The target is an acyl carrier protein from Caenorhabditis, or possibly one domain of it: MFEEYLNAPTVEGKVQQLIGFLVQKDASEIGNDFAFRDEDPDRAEYFNTMIAEALTSFFNVPSDLSDVEPLNTVQDIVDRINNAE

The starting binder is a nanobody, numbered sequentially along its chain: QWQLVESGGGLVQAGGSLRLSCTASGRISDLRAVGWYRQTAGNEREWVAYIAVFGSTRYADSVKGRFTISRDNAKNTVYLQMNSLKPEDTAVYYCAAIDRPPTSFYDPSSYNSWGQGTPVTVSS

The predicted pose of the binder on its target:
Amino acid sequence: MFEEYLNAPTVEGKVQQLIGFLVQKDASEIGNDFAFRDEDPDRAEYFNTMIAEALTSFFNVPSDLSDVEPLNTVQDIVDRINNAE
Amino acid sequence: QWQLVESGGGLVQAGGSLRLSCTASGRISDLRAVGWYRQTAGNEREWVAYIAVFGSTRYADSVKGRFTISRDNAKNTVYLQMNSLKPEDTAVYYCAAIDRPPTSFYDPSSYNSWGQGTPVTVSS
């Protein structure tokens, strides 16, 4: 479904594309230290829902909302993906 | 600006089924979510279900187990399959879309595009 959009060659690049989509910014504006929750603190439900589904469906890292709640930066998401191998 | 057109409403006996469709003017994979609301005369719109762009679905407690939301991205269409219908399900059903980061999938103000509504009547 969304997988064709996540076409960067690296996990970091794919997560930058994901977060860029979620915050309506180009992936080139999204560094690995980008703290998406600090930028949009009122959108916790949105981030938790979307990121949990993306991890489960696109990165094959089964995740529920409690798994995602502590993730604040692009790097946090990348680390979770890499550590789940 | 997204245009949404609902279809599939009508009259059905209690226990019956209907399938509502919502066709969008653009790619539904670019939306954050598509939801269904329903409204009876003199009341606020009630959230029924949503499907988020990555596939997660949520349902109001009153419809869980009876209604299923799904989509066909190739047709830019979202469906609401309504089974085991009750007279309490009688309402005008609205399709709505979120095209920018919302604060809540449940708040109607997060939905910035709305269809015209399709009436559903469930007779006892």

Every structure and every effect on binding described here comes from a computer prediction, and none has been measured.

What happens if the starting nanobody, our first template, takes S56K in CDR2 and F105A in CDR3? The modelled interaction gets much weaker, and the mutant cannot be reliably placed on the target. Binder Ser56 only grazes the target's Thr49 and Glu53, but Phe105 lies against its helical residues Tyr46, Thr49 and Met50. Losing that ring is a plausible cause, although the lysine may contribute.

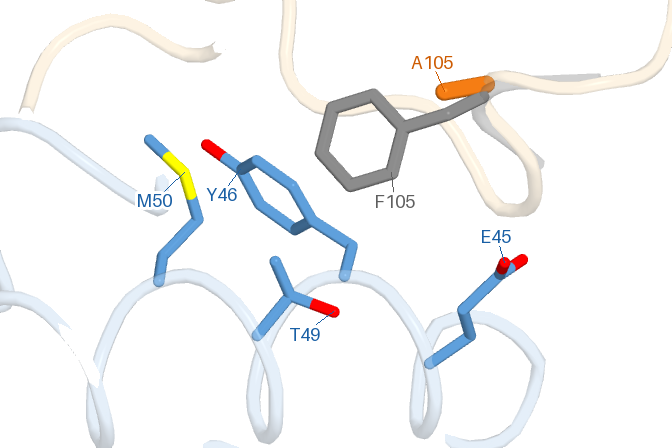
F105A overlaid on the template's pose, with the old side chain in gray, the new one in orange, and target residues Glu45, Tyr46, Thr49 and Met50 in blue. Each close-up shows one of several predicted models, with close polar atoms joined by dashes; the text goes by what most predictions agree on, which may be fewer bonds.

How about R32Y in CDR1 with P102I in CDR3? This pair is predicted to diminish binding sharply. In the template, Arg32 packs against and hydrogen-bonds to the target's Phe21 and Tyr46, while Pro102 touches the same tyrosine and bonds through its backbone to target Arg43. Two partners of Tyr46 are replaced at once, and without a trustworthy pose we cannot say which matters more.

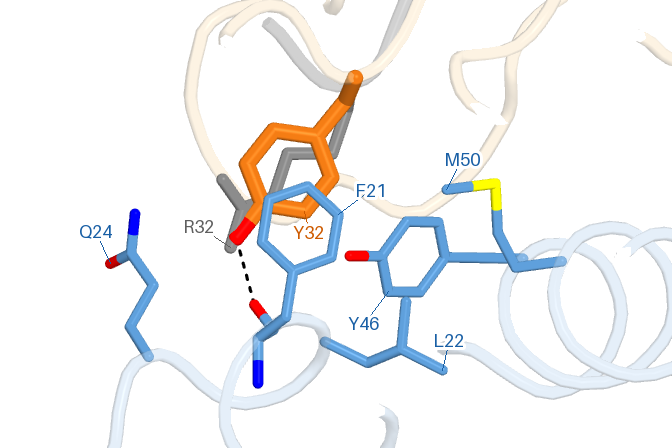
R32Y beside target residues Phe21, Leu22, Gln24, Tyr46 and Met50.

What would you expect from P101Q and S104K, both in CDR3? Predicted binding falls steeply, and no dependable arrangement emerges. Binder Pro101 nestles among the target's Val23, Gln24, Arg43 and Tyr46, with a backbone hydrogen bond to Arg43, whereas Ser104 hardly reaches target Glu45. Proline restricts a loop's shape, so its removal may cost both packing and rigidity, though the two changes cannot be separated.

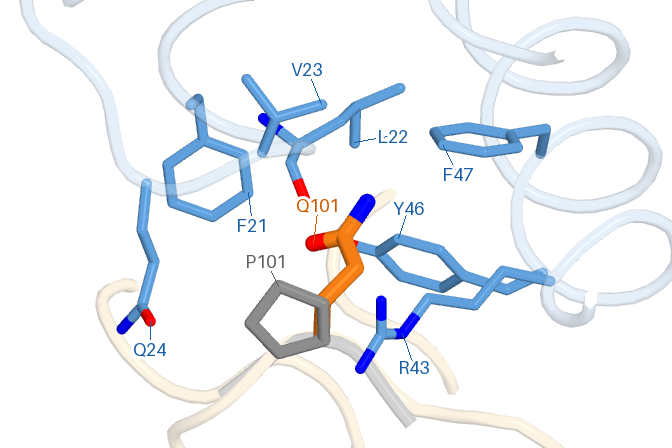
P101Q overlaid on the template's pose, among target residues including Val23, Gln24, Arg43 and Tyr46.

Suppose L31F in CDR1 comes with F105Q: what then? The modelled interaction becomes far weaker, with no clear way for the proteins to meet. Binder Leu31 merely brushes target Phe21. Glutamine at 105 offers a polar amide where a ring covers the target's Tyr46, Thr49 and Met50. Two poor mutants now share the loss of Phe105, which suggests that it matters, although neither tests it alone.

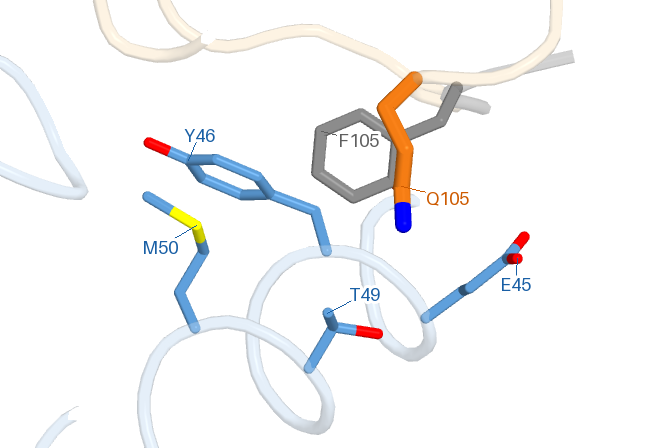
F105Q facing target residues Glu45, Tyr46, Thr49 and Met50.

What does A52T do in CDR2? It is predicted to boost binding. The binder's alanine scarcely reaches target Met50, while threonine, larger by a methyl and a hydroxyl, rests against it. The extra bulk probably fills a small gap beside the methionine. The mutant with Thr52 becomes the template.

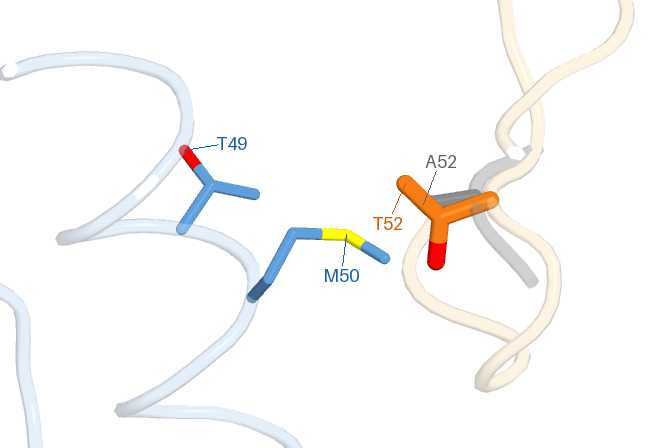
A52T next to target residues Thr49 and Met50.

And F54K, two positions along? The modelled interaction gets dramatically weaker, and the binder's placement becomes uncertain. Phe54 sits in a largely hydrophobic pocket formed by the target's Phe2, Leu18, Phe21, Leu22, Met50, Glu53, Ala54 and Phe58. Lysine lacks a ring, and burying its charge is costly. The nearby glutamate apparently cannot compensate.

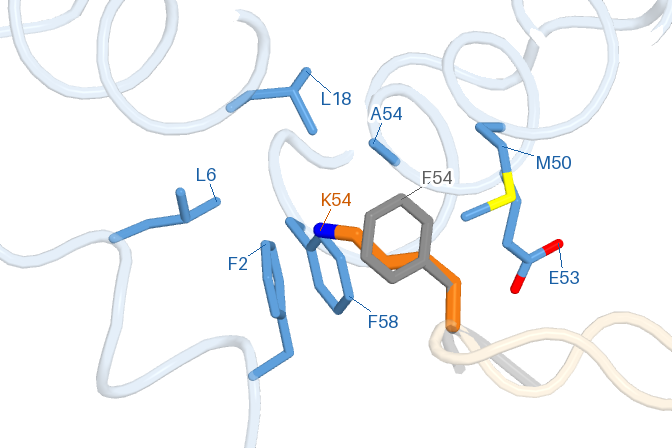
F54K overlaid on the template's pose, with target residues including Phe2, Leu18, Met50 and Phe58.

How does S104T fare in CDR3? Predicted binding stays about the same. In the current template Ser104 hydrogen-bonds to target Glu45, and threonine, which also has a hydroxyl, keeps that bond. The backbone of binder Phe105 gains a bond to Glu45 too, without a noticeable benefit. The template keeps its serine.

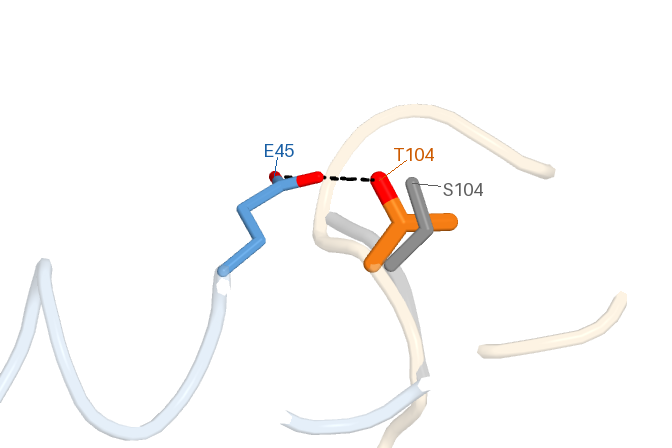
S104T beside target Glu45.

What follows from combining R32F and T52L? The modelled interaction gets weaker. Binder Phe32 still touches the target's Phe21 and Tyr46, but gives up arginine's hydrogen bonds and its contact with Gln24. Leu52 leans on target Glu53 instead of Met50, and binder Phe54 loses touch with Phe21, Leu22 and Phe58 in the target's pocket. Perhaps the larger leucine nudges CDR2 out of place, but either change could be responsible.

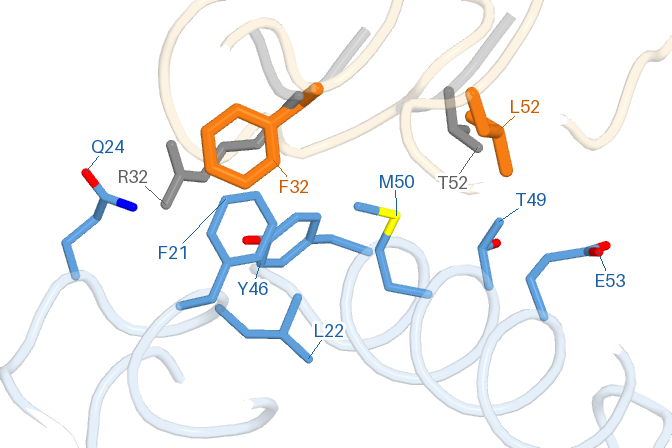
R32F and T52L with target residues including Phe21, Tyr46, Met50 and Glu53.

Where do R32I and T103K take us? Together they are predicted to boost binding. Binder Thr103 only skims the target's Asp42, Arg43 and Glu45, whereas the long, positive lysine forms a salt bridge with Asp42. Ile32 retains just the packing against target Tyr46. Elsewhere, binder Pro101 lets go of target Val23, and Ser104 loses its bond to target Glu45. The salt bridge may outweigh these losses, or isoleucine may itself fit better. Both changes enter the template.

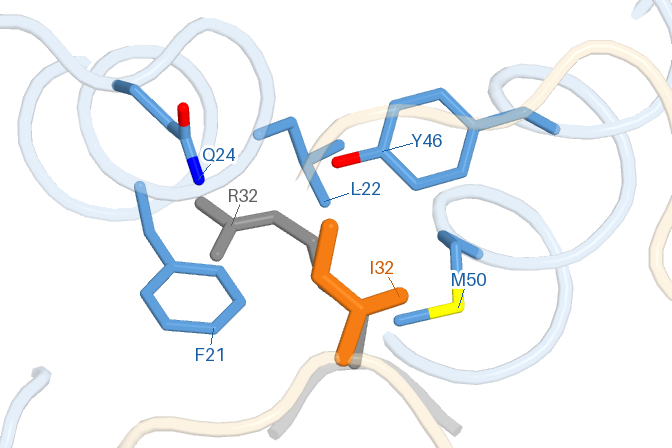
R32I beside target residues Phe21, Leu22, Gln24, Tyr46 and Met50.

What if CDR3 now takes P102E and F105R? The modelled interaction weakens greatly, and the binder adopts a different pose. In the template, Pro102 and Phe105 both press on target Tyr46. In the mutant, Glu102 ends up loosely near the target's Thr56 and Ser63, and Arg105 pairs with its Glu53. That new salt bridge seems a poor exchange for the packing of two nonpolar rings.

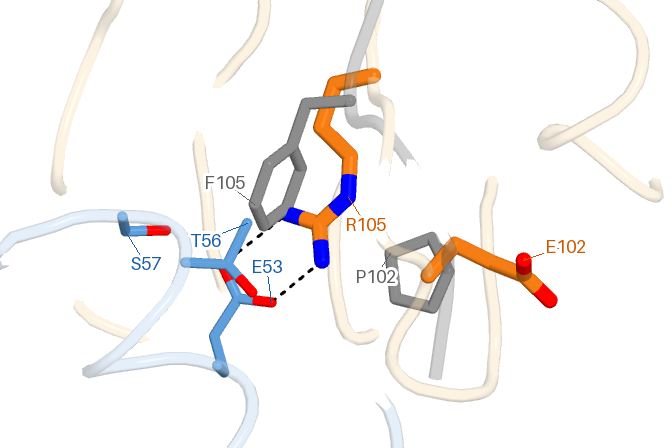
F105R and P102E, with the template binder overlaid on the mutant's pose, near target residues Glu53, Thr56 and Ser57.

What is your guess for F54Y with S104H? Predicted binding drops a long way. Binder His104 makes a hydrogen bond to target Glu45, which serine now barely meets. Tyr54, however, keeps only the target's Phe2, Met50, Glu53 and Ala54, losing Leu18, Phe21 and Phe58. Its hydroxyl is probably unwelcome in the oily pocket, although the histidine is not tested separately.

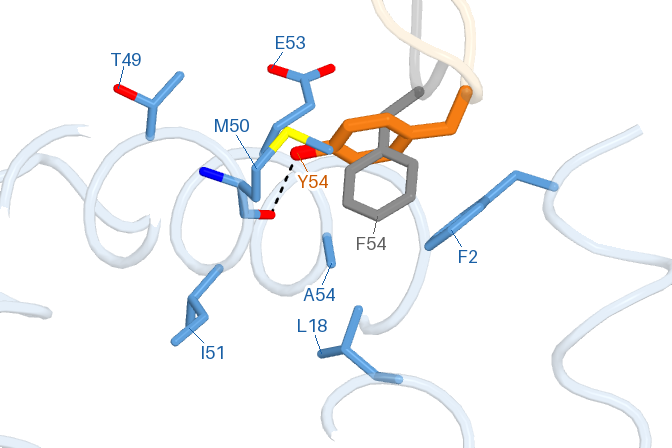
F54Y among target residues including Phe2, Leu18, Met50, Glu53 and Ala54.

And S104N by itself? The modelled interaction is essentially unchanged. Asparagine lies against target Glu45 more fully than the binder's serine does, but as with threonine, extra contact around this glutamate seems to buy little. Ser104 stays.

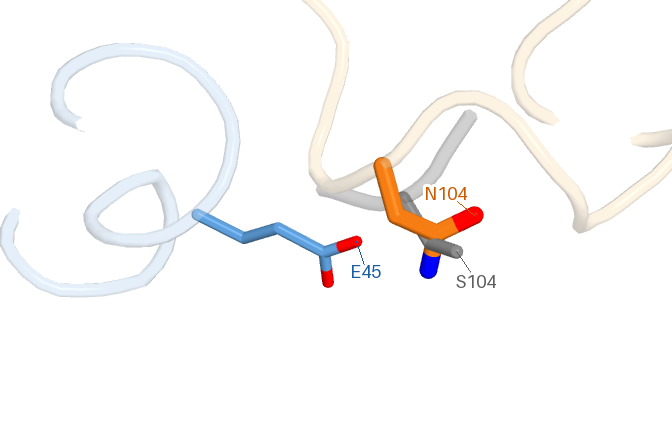
S104N next to target Glu45.

What comes of P102A alone? It is predicted to diminish binding severely. Binder Pro102 rests on target Tyr46, while alanine makes only glancing contact with that residue and Arg43. Binder Ile32 picks up the target's Phe21 and Met50, and Phe54 loses target Phe58. This time the proline is tested by itself, and its value likely lies in both covering the tyrosine and shaping CDR3.

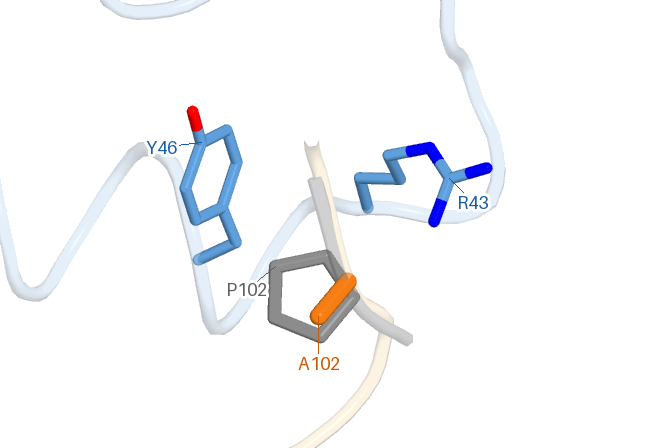
P102A beside target residues Arg43 and Tyr46.

How does the template respond to S104R? The modelled interaction gets weaker. Despite their opposite charges, the arginine comes into no better contact with target Glu45 than serine does. Binder Arg27 gains a salt bridge to target Glu4, but Phe54 parts from target Phe58, and Ser56 from target Glu53. The contacts at position 104 do not explain the result, which may reflect a wider shift of the binder.

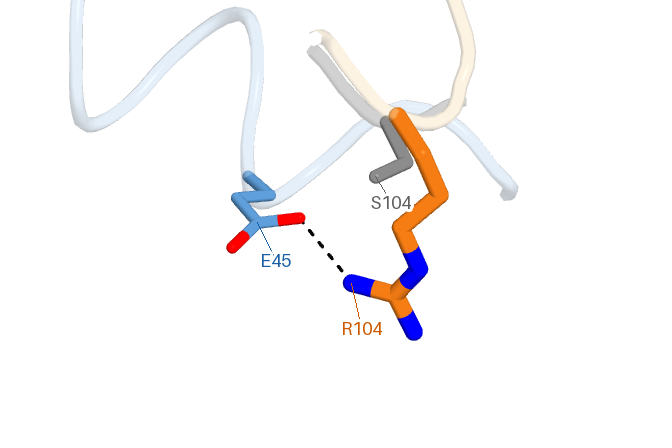
S104R with target Glu45.

What about P101W? Predicted binding is greatly diminished. Binder Pro101 contacts the target's Gln24 and Tyr46, while tryptophan spreads over its Val23, Asp40, Arg43, Tyr46 and Phe47 and keeps the backbone bond to Arg43. Binder Ser29 and Pro102 even gain backbone hydrogen bonds. Yet Lys103 loses its salt bridge to target Asp42, and Phe54 loses the target's Ala54 and Phe58. The large ring seems to win local contact at the expense of the overall fit.

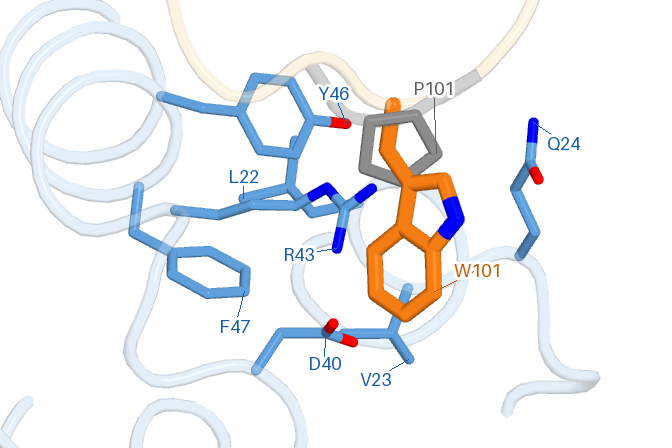
P101W among target residues including Val23, Asp40, Arg43, Tyr46 and Phe47.

What happens with S56G in CDR2? The modelled interaction gets stronger. Binder Ser56 rests against target Glu53, whereas glycine hydrogen-bonds to it through the backbone, and binder Thr52 now packs against it as well. Having no side chain, glycine probably gives the loop room and freedom to settle around the glutamate. Gly56 joins the template.

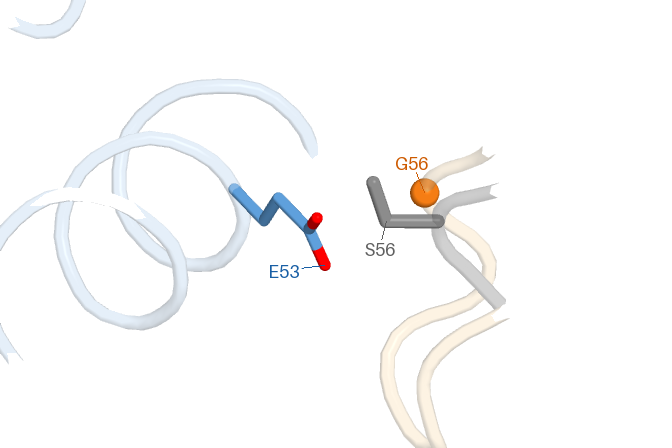
S56G next to target Glu53.

What do I32L in CDR1 and R100K in CDR3 do together? They leave predicted binding about where it is. Binder Leu32 lies against target Tyr46 as isoleucine does and also reaches target Phe21, while Lys100, like the arginine it replaces, only grazes target Gln24. One change keeps the side chain aliphatic and the other keeps it positive, which probably explains why they make so little difference. The template retains Ile32 and Arg100.

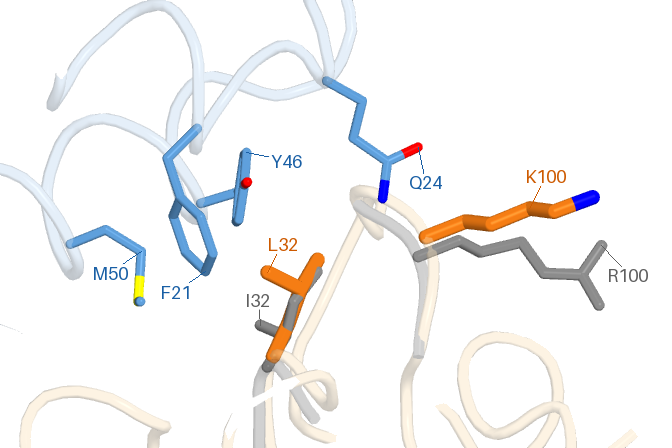
I32L and R100K with target residues Phe21, Gln24, Tyr46 and Met50.

And if T52A restores the original alanine? This is predicted to diminish binding substantially. In this template Thr52 touches the target's Met50 and Glu53 and hydrogen-bonds to the latter, while alanine keeps only Met50. Binder Gly56 also loses its bond to Glu53, and Phe54 slips away from the target's Ala54 and Phe58. Threonine thus appears to support its CDR2 neighbours, and it stays.

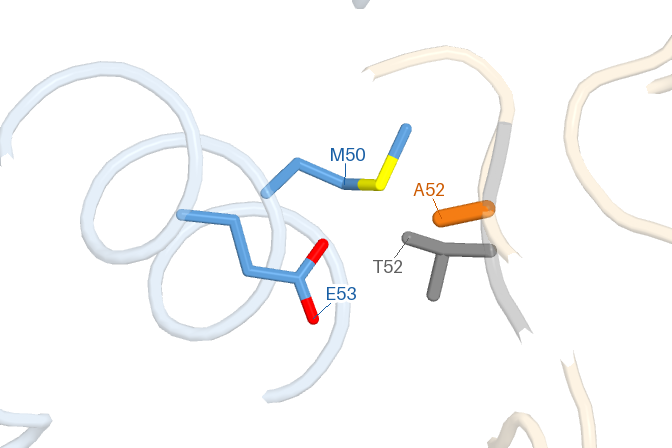
T52A with target residues Met50 and Glu53.

Which design comes out best overall? It is the template carrying R32I, A52T, S56G and T103K, which has a confidently modelled interface and is predicted to bind far better than the starting nanobody.

Its sequence is: QWQLVESGGGLVQAGGSLRLSCTASGRISDLIAVGWYRQTAGNEREWVAYITVFGGTRYADSVKGRFTISRDNAKNTVYLQMNSLKPEDTAVYYCAAIDRPPKSFYDPSSYNSWGQGTPVTVSS

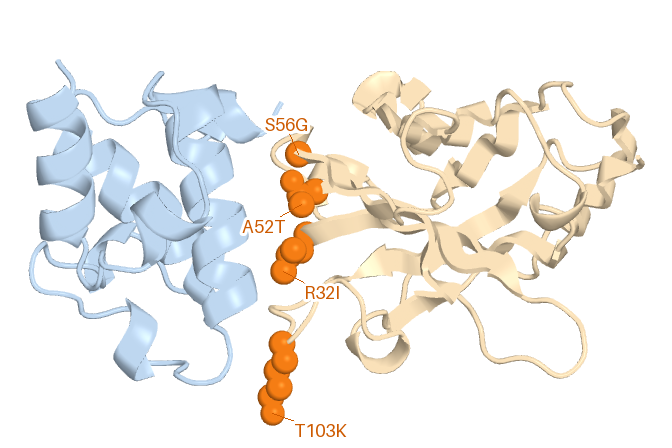
The whole final complex, with the target in pale blue, the binder in pale orange, and the side chains that differ from the start as orange spheres.

So what does this target want from a binder? The predictions favor a phenylalanine at binder position 54, seated in the hydrophobic pocket around the target's Phe2, Leu18, Met50 and Phe58. Beside it they favor compact residues that hydrogen-bond to target Glu53, namely Thr52 and, through its backbone, Gly56.

Around target Tyr46, they favor the binder's prolines at 101 and 102 and, judging from paired changes, phenylalanine at 105. An aliphatic side chain at 32, isoleucine or leucine, works well together with a lysine at 103 that reaches target Asp42. Position 104 accepts serine, threonine or asparagine about equally, but does worse with arginine.

The predictions argue against charge or added polarity at 54, replacing either proline, and stripping the ring from 105. Position 52 does worse with alanine, and possibly with leucine. Several mutants with weaker predicted binding gain contacts elsewhere while binder Phe54 loses target Phe58, so the predictions favor new interactions that leave this ring well seated.